Designing a nanobody against the RNase III domain of Corynebacterium jeikeium

The target is the RNase III domain of ribonuclease 3 from Corynebacterium jeikeium, a member of an enzyme family that cuts double-stranded RNA. The binder is a 112-residue nanobody. All structures and binding outcomes here are computer predictions, not measurements.

Target sequence: DHAPLLEAWGVDLPDDLLRLALTHRSFANENGHLPNNERLEFLGDAVLGLAVAEQLYRQFPERAESDISKMRSGVVNMYALADVARRLGMGDYILLGRGEMLTGGKDKHSILADSVESMLGAIYLHHG

Starting nanobody: EVQLVESGGGLVQAGGSLRLSCVASGITLDLFVNAWYRQPPGNERDWVATIIYSLKVYADSVKGRFTVSRDNAKNTLYLQMNSLEPEDTATYYCWDALNKIWGQGTLVTVSS

Residues are numbered sequentially along each chain, not by an antibody scheme. The starting design sits across several target helices and a short loop. In CDR2, Tyr53 lies against target Leu48, Ala51, Val52, Gln55 and Val75, while Ser54 hydrogen-bonds to target Ala51 and Glu54. Framework Trp47 and CDR2 Thr50 hold the target loop at Gly10. Phe32 of CDR1 rests on target Trp9 and Val84, and CDR3 reaches target Glu7 and Arg87. Each trial mutates the best design so far, called the parent.

Trial 1. In the presence of T28E/K100R, predicted binding appears greatly enhanced. CDR1 position 28 has no stable target contact as either residue. In CDR3, Lys100 hydrogen-bonds to the backbone of target Arg87, and Arg100 adds that of Leu88. A guanidinium group can span neighboring carbonyls, which may help, but neither mutation is tested alone. Both carry forward.

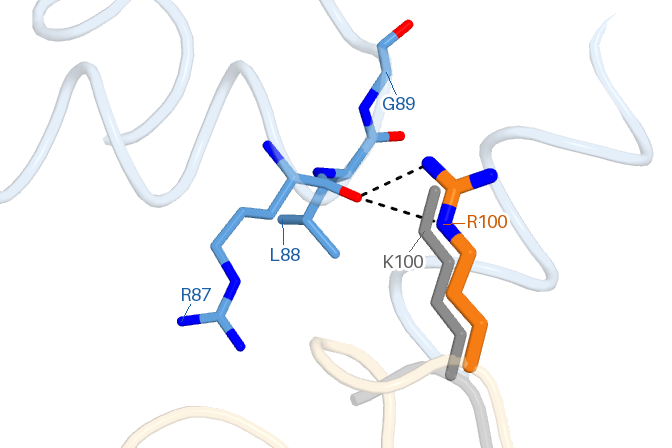
K100R beside target Arg87, Leu88 and Gly89, with the old side chain gray, the new one orange and target residues blue. Here and below, any dashes link polar atoms that lie close in one sampled model; the text goes by what most predictions agree on, which may be fewer bonds.

Trial 2. The computed binding call for S54Y is a large loss. Ser54 in CDR2 hydrogen-bonds to the target's Ala51 backbone and to Glu54. Tyrosine lies against that helix but makes neither bond, and binder contacts with the Gly10 loop thin out. The ring probably cannot fit where the small hydroxyl sits.

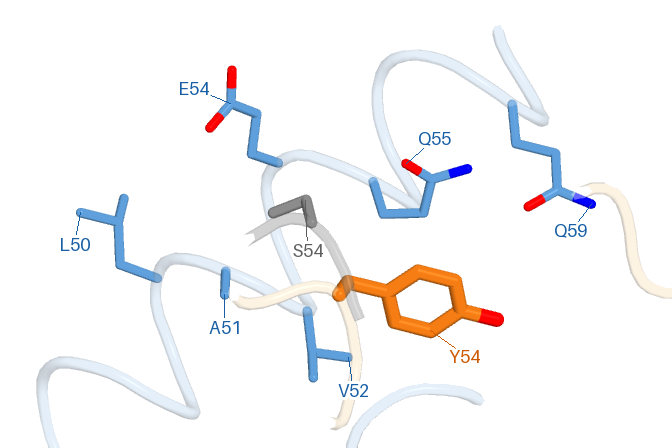
S54Y near target Ala51, Val52, Glu54 and Gln55.

Trial 3. The V57L variant is predicted to bind worse than the parent. Val57 in CDR2 touches target Ile123 and His127. Leucine keeps both and reaches target Val11, which binder Thr50 then loses. The longer side chain may simply displace a useful neighbor.

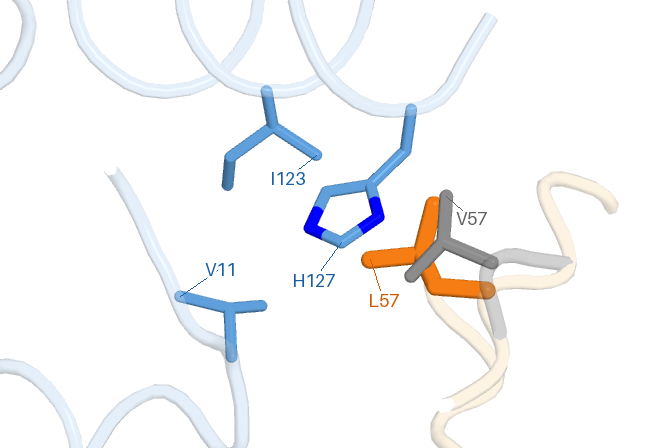
V57L with target Val11, Ile123 and His127.

Trial 4. The Y53F/V57L pair severely compromises predicted affinity. Phe53 keeps tyrosine's hydrophobic partners but loses target Gln55, while Leu57 still touches target Ile123 and His127. Binder Ser54 also stops packing against target Ala51. Since V57L alone costs less, removing the hydroxyl from position 53 probably adds to the damage.

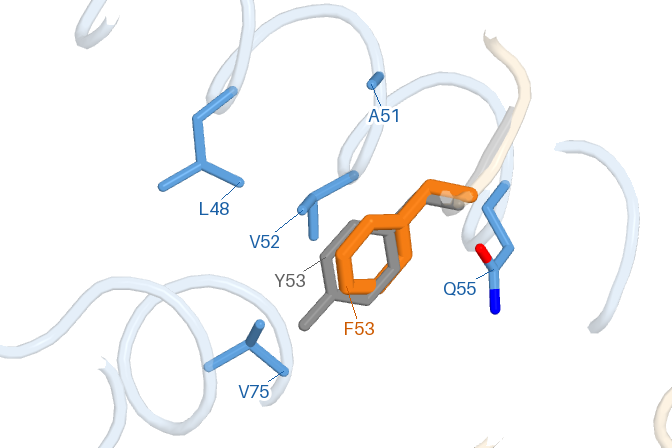
Y53F among target Leu48, Ala51, Val52, Gln55 and Val75.

Trial 5. With A35L/L98F, modelled binding appears sharply diminished. In the parent, Ala35 of CDR1 only grazes target Gly10, and Leu98 of CDR3 rests on target Val84, Arg87 and Leu88. The variant cannot be placed reliably on the target. Both mutations add bulk, so crowding is plausible, but either could be responsible.

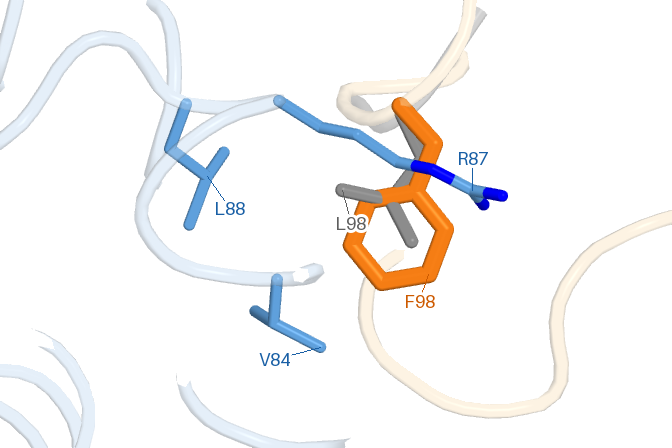
L98F near target Val84, Arg87 and Leu88.

Trial 6. The predicted call for I52V/N99D is a loss. In CDR2, Val52 keeps isoleucine's contact with target Leu120. In CDR3, Asp99 forms a salt bridge with target Arg87, which asparagine hardly reaches. These contacts look favorable and do not explain the result. A new salt bridge does not guarantee a better design.

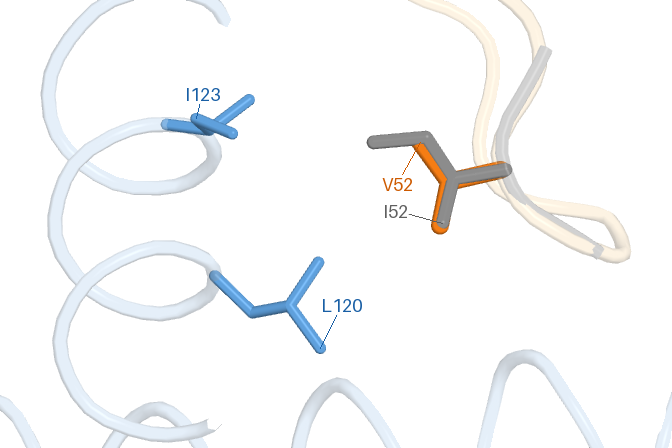
I52V beside target Leu120 and Ile123.

Trial 7. In the model, Y53Q looks like a much worse binder than the parent. The tyrosine ring covers a largely hydrophobic patch around target Leu48, Val52 and Val75, and with glutamine no dependable binding arrangement emerges. A flexible, polar side chain is probably a poor cover for that surface.

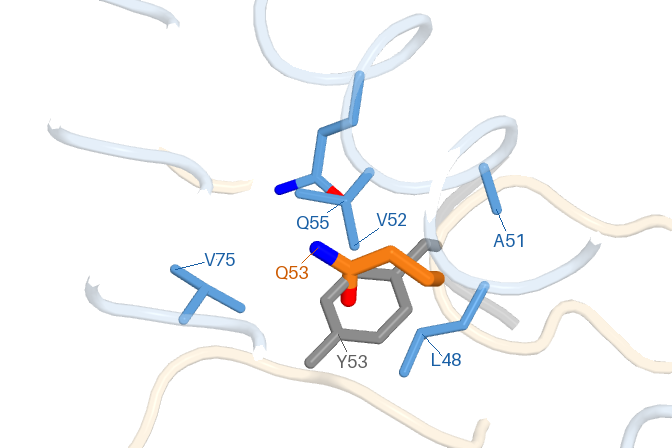
Y53Q with target Leu48, Ala51, Val52, Gln55 and Val75.

Trial 8. The S54T mutation greatly reduces predicted affinity. Threonine keeps serine's hydrogen bonds to target Ala51 and Glu54, but no longer packs against Ala51, and framework Asn72 loses its bond to target Gln59. A hydroxyl is therefore not enough. Even an added methyl group seems to disturb the fit.

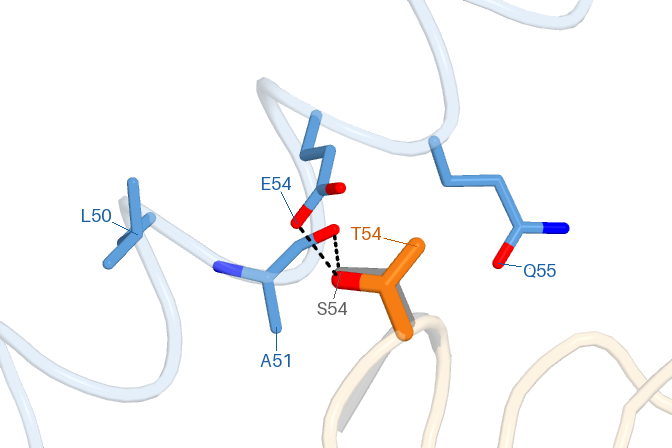
S54T against target Leu50, Ala51, Glu54 and Gln55.

Trial 9. In the presence of Y53W, computed binding appears enhanced. Tryptophan retains target Ala51, Val52, Gln55 and Val75, though Leu48 drops out in this model. Next door, binder Ser54 gains a backbone-to-backbone hydrogen bond with target Ala51. The broader ring may seat CDR2 more snugly while still offering a polar group near Gln55. Y53W joins the parent.

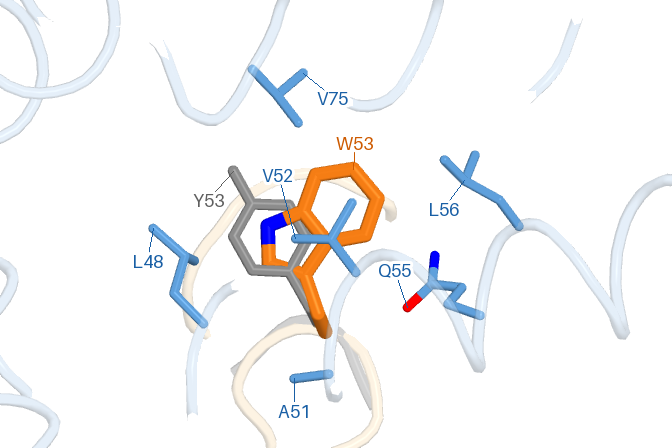
Y53W among target Leu48, Ala51, Val52, Gln55 and Val75.

Trial 10. The modelled binding call for V33S is a gain. Val33 in CDR1 leans on target Trp9, whereas serine hydrogen-bonds to its backbone. Binder Asp30 now bonds to target Gln55 and Gln59, and Phe32 reaches target Leu88, although some packing by Trp47, Trp95 and Leu98 is lost. The small polar residue may let CDR1 settle more favorably. V33S is kept.

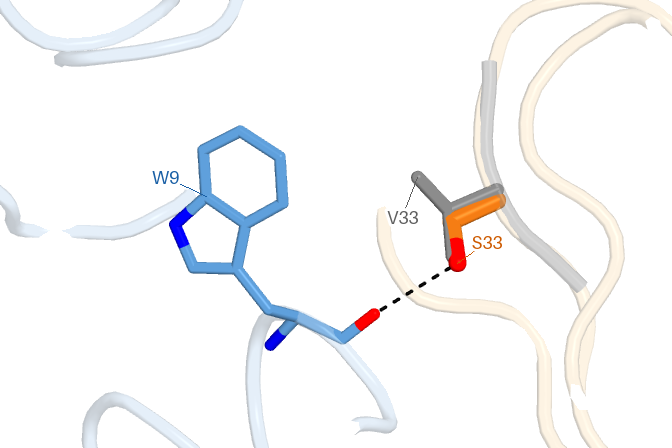
V33S beside target Trp9.

Trial 11. The D30Q/W53N variant is expected to bind far worse than the parent. Gln30 in CDR1 only brushes target Gln55 and Gln59, to which Asp30 hydrogen-bonds. Asn53 bonds to Gln55 but gives up tryptophan's contacts with target Leu48 and Val75. Uncovering that patch would fit the Y53Q result, though the two mutations cannot be separated here.

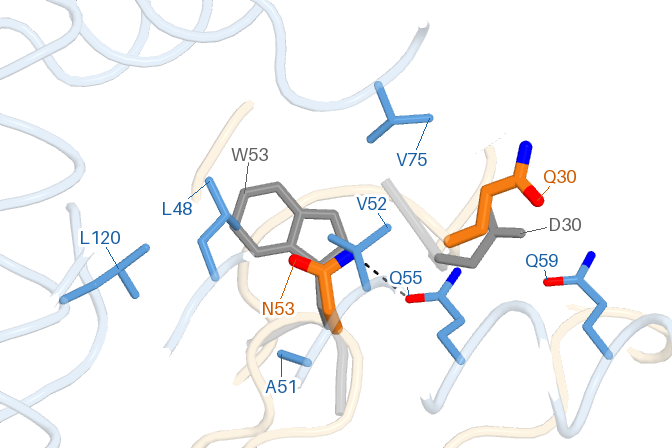
W53N and D30Q with target Leu48, Val52, Gln55, Gln59 and Val75.

Trial 12. The S54I mutation severely weakens predicted binding. Serine is tucked against target Ala51, Glu54 and Gln55, and the isoleucine variant has no trustworthy placement on the target. Isoleucine branches like threonine and also lacks a hydroxyl, so it probably both crowds the helix and forfeits side-chain hydrogen bonds.

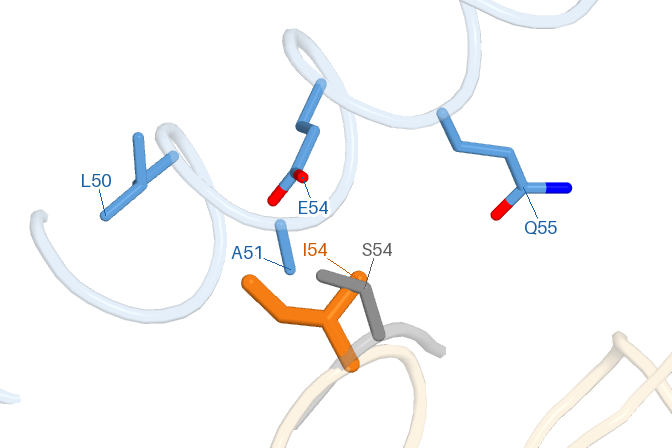
S54I near target Leu50, Ala51, Glu54 and Gln55.

Trial 13. With T50K/I52R, predicted binding appears greatly diminished. In the parent's CDR2, Thr50 hydrogen-bonds to the backbone of target Gly10, and Ile52 nestles against target Trp9 and Leu120. The model cannot settle on a complex for the variant. Long, charged side chains likely suit this mostly nonpolar surface poorly, though their separate effects are unknown.

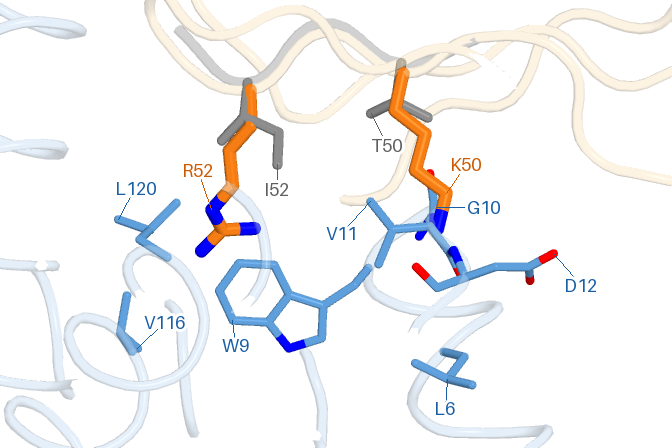
I52R and T50K, laid onto the parent's pose, near target Trp9, Gly10, Val11 and Leu120.

Trial 14. The computed call for F32M is a large loss. Phe32 in CDR1 contacts target Trp9, Val84 and Leu88. Methionine loses Leu88, and the hydrogen bonds from binder Asp30 and Arg70 to the helix bearing target Gln55 disappear. The rigid ring may brace CDR1 in a way that a flexible chain cannot.

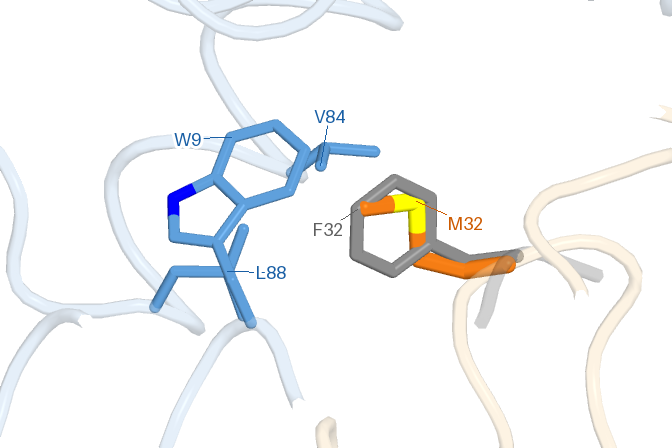
F32M with target Trp9, Val84 and Leu88.

Trial 15. In the model, D30E/R100Y looks like a worse binder than the parent. Glu30 trades aspartate's bonds with target Gln55 and Gln59 for a salt bridge with target Arg87. Tyr100 keeps the backbone bonds to target Arg87 and Leu88, but packs against Ala8 instead of Leu88. Binder Trp53 and Arg70 also lose Gln55. That loosening may be the cost, but neither mutation is isolated.

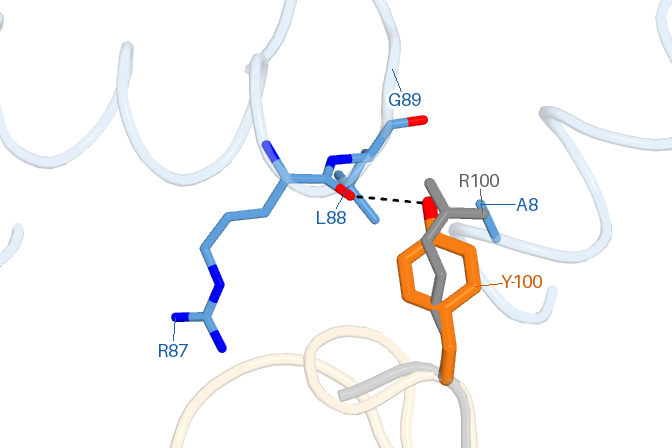
R100Y beside target Ala8, Arg87, Leu88 and Gly89.

Trial 16. The A97R mutation sharply lowers predicted affinity. Ala97 in CDR3 scarcely meets target Ala8 and Leu88, and arginine presses against both. Meanwhile binder Asp30 loses its hydrogen bonds, and Ile52 shifts from target Trp9 toward Ile123. Filling this gap seems to push the binder out of position elsewhere.

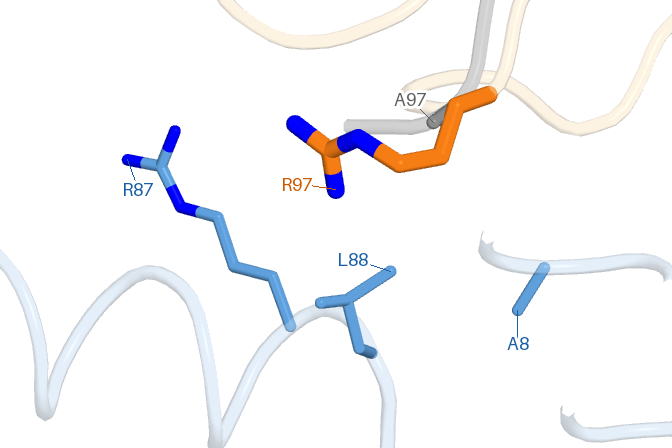
A97R near target Ala8, Arg87 and Leu88.

Trial 17. In the presence of F32Y, modelled binding appears much diminished. Of phenylalanine's target partners, tyrosine keeps Val84 but loses Trp9 and Leu88. Binder Asp30 and Arg70 lose bonds to target Gln55, and Trp53 leaves target Leu48. The hydroxyl is probably unwelcome in this hydrophobic site. Together with F32M, this suggests that both shape and nonpolar character matter.

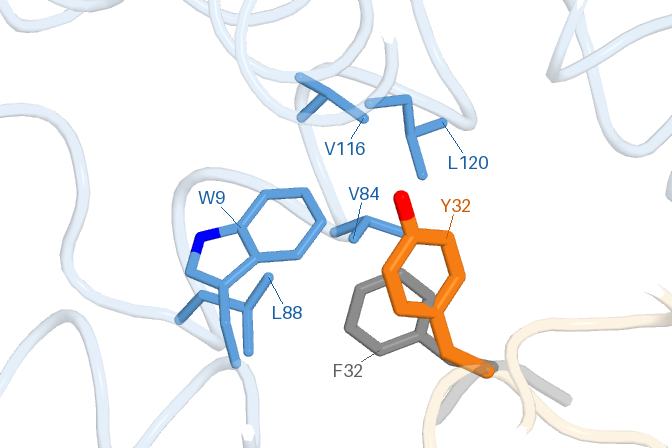
F32Y among target Trp9, Val84, Leu88, Val116 and Leu120.

Trial 18. The predicted binding call for S54L is a large loss. Leucine touches target Ala51 and Gln55 but makes none of serine's hydrogen bonds, and binder Asp30 loses its own as well. Every replacement tried here is larger than serine, and all fare much worse, which points to limited room against the helix.

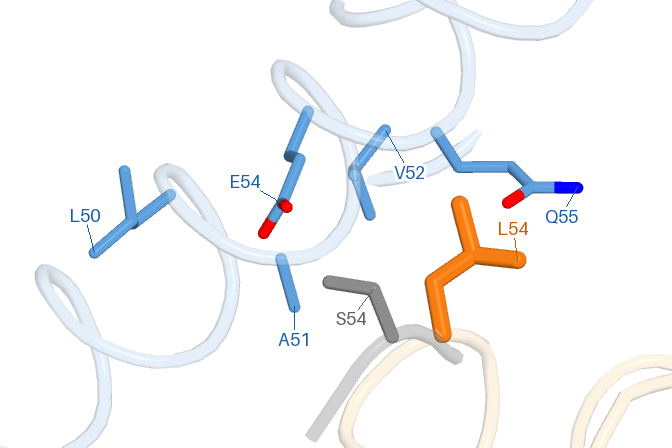
S54L against target Ala51, Val52, Glu54 and Gln55.

The best design is the one from trial 10, carrying T28E/V33S/Y53W/K100R. It is predicted to bind far better than the starting nanobody, and its interface is modelled with confidence.

Final nanobody: EVQLVESGGGLVQAGGSLRLSCVASGIELDLFSNAWYRQPPGNERDWVATIIWSLKVYADSVKGRFTVSRDNAKNTLYLQMNSLEPEDTATYYCWDALNRIWGQGTLVTVSS

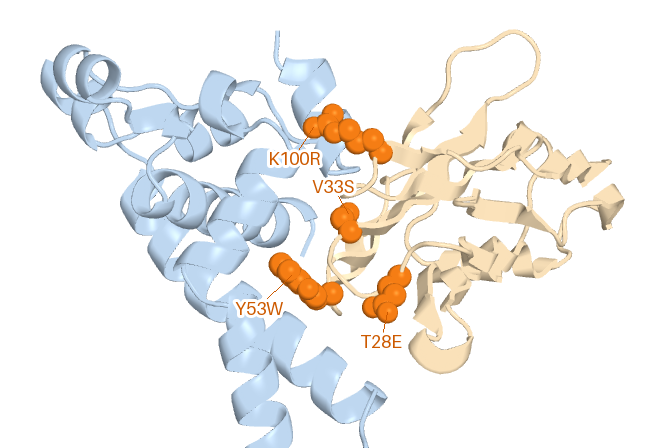
The final complex, with the target pale blue, the binder pale orange and side chains that differ from the start as orange spheres.

The predictions favor a large aromatic residue at binder position 53, with tryptophan the best tried, covering target Leu48, Ala51, Val52, Gln55 and Val75. Beside it, they favor serine at 54, small enough to sit close and hydrogen-bond to target Ala51 and Glu54. In CDR1, they favor phenylalanine at 32 against target Trp9, Val84 and Leu88, and serine at 33 bonding to the Trp9 backbone. Valine is preferred to leucine at 57.

Evidence from paired mutations is less certain, but it supports keeping binder Thr50 on the target's Gly10 loop, hydrophobic Ile52 on target Trp9 and Leu120, and Arg100 at the backbone of target Arg87 and Leu88. Asp30's bonds to target Gln55 and Gln59 also look worth preserving, since several weaker variants lose them.

The predictions argue against anything bulkier at 54, polar amides at 53, methionine or tyrosine at 32, arginine at 97, and long charged residues at 50 and 52 together. Neither new salt bridge from position 30 or 99 to target Arg87 comes with a predicted gain. This target appears to reward closely fitted aromatic rings flanked by small residues that bond to its backbone.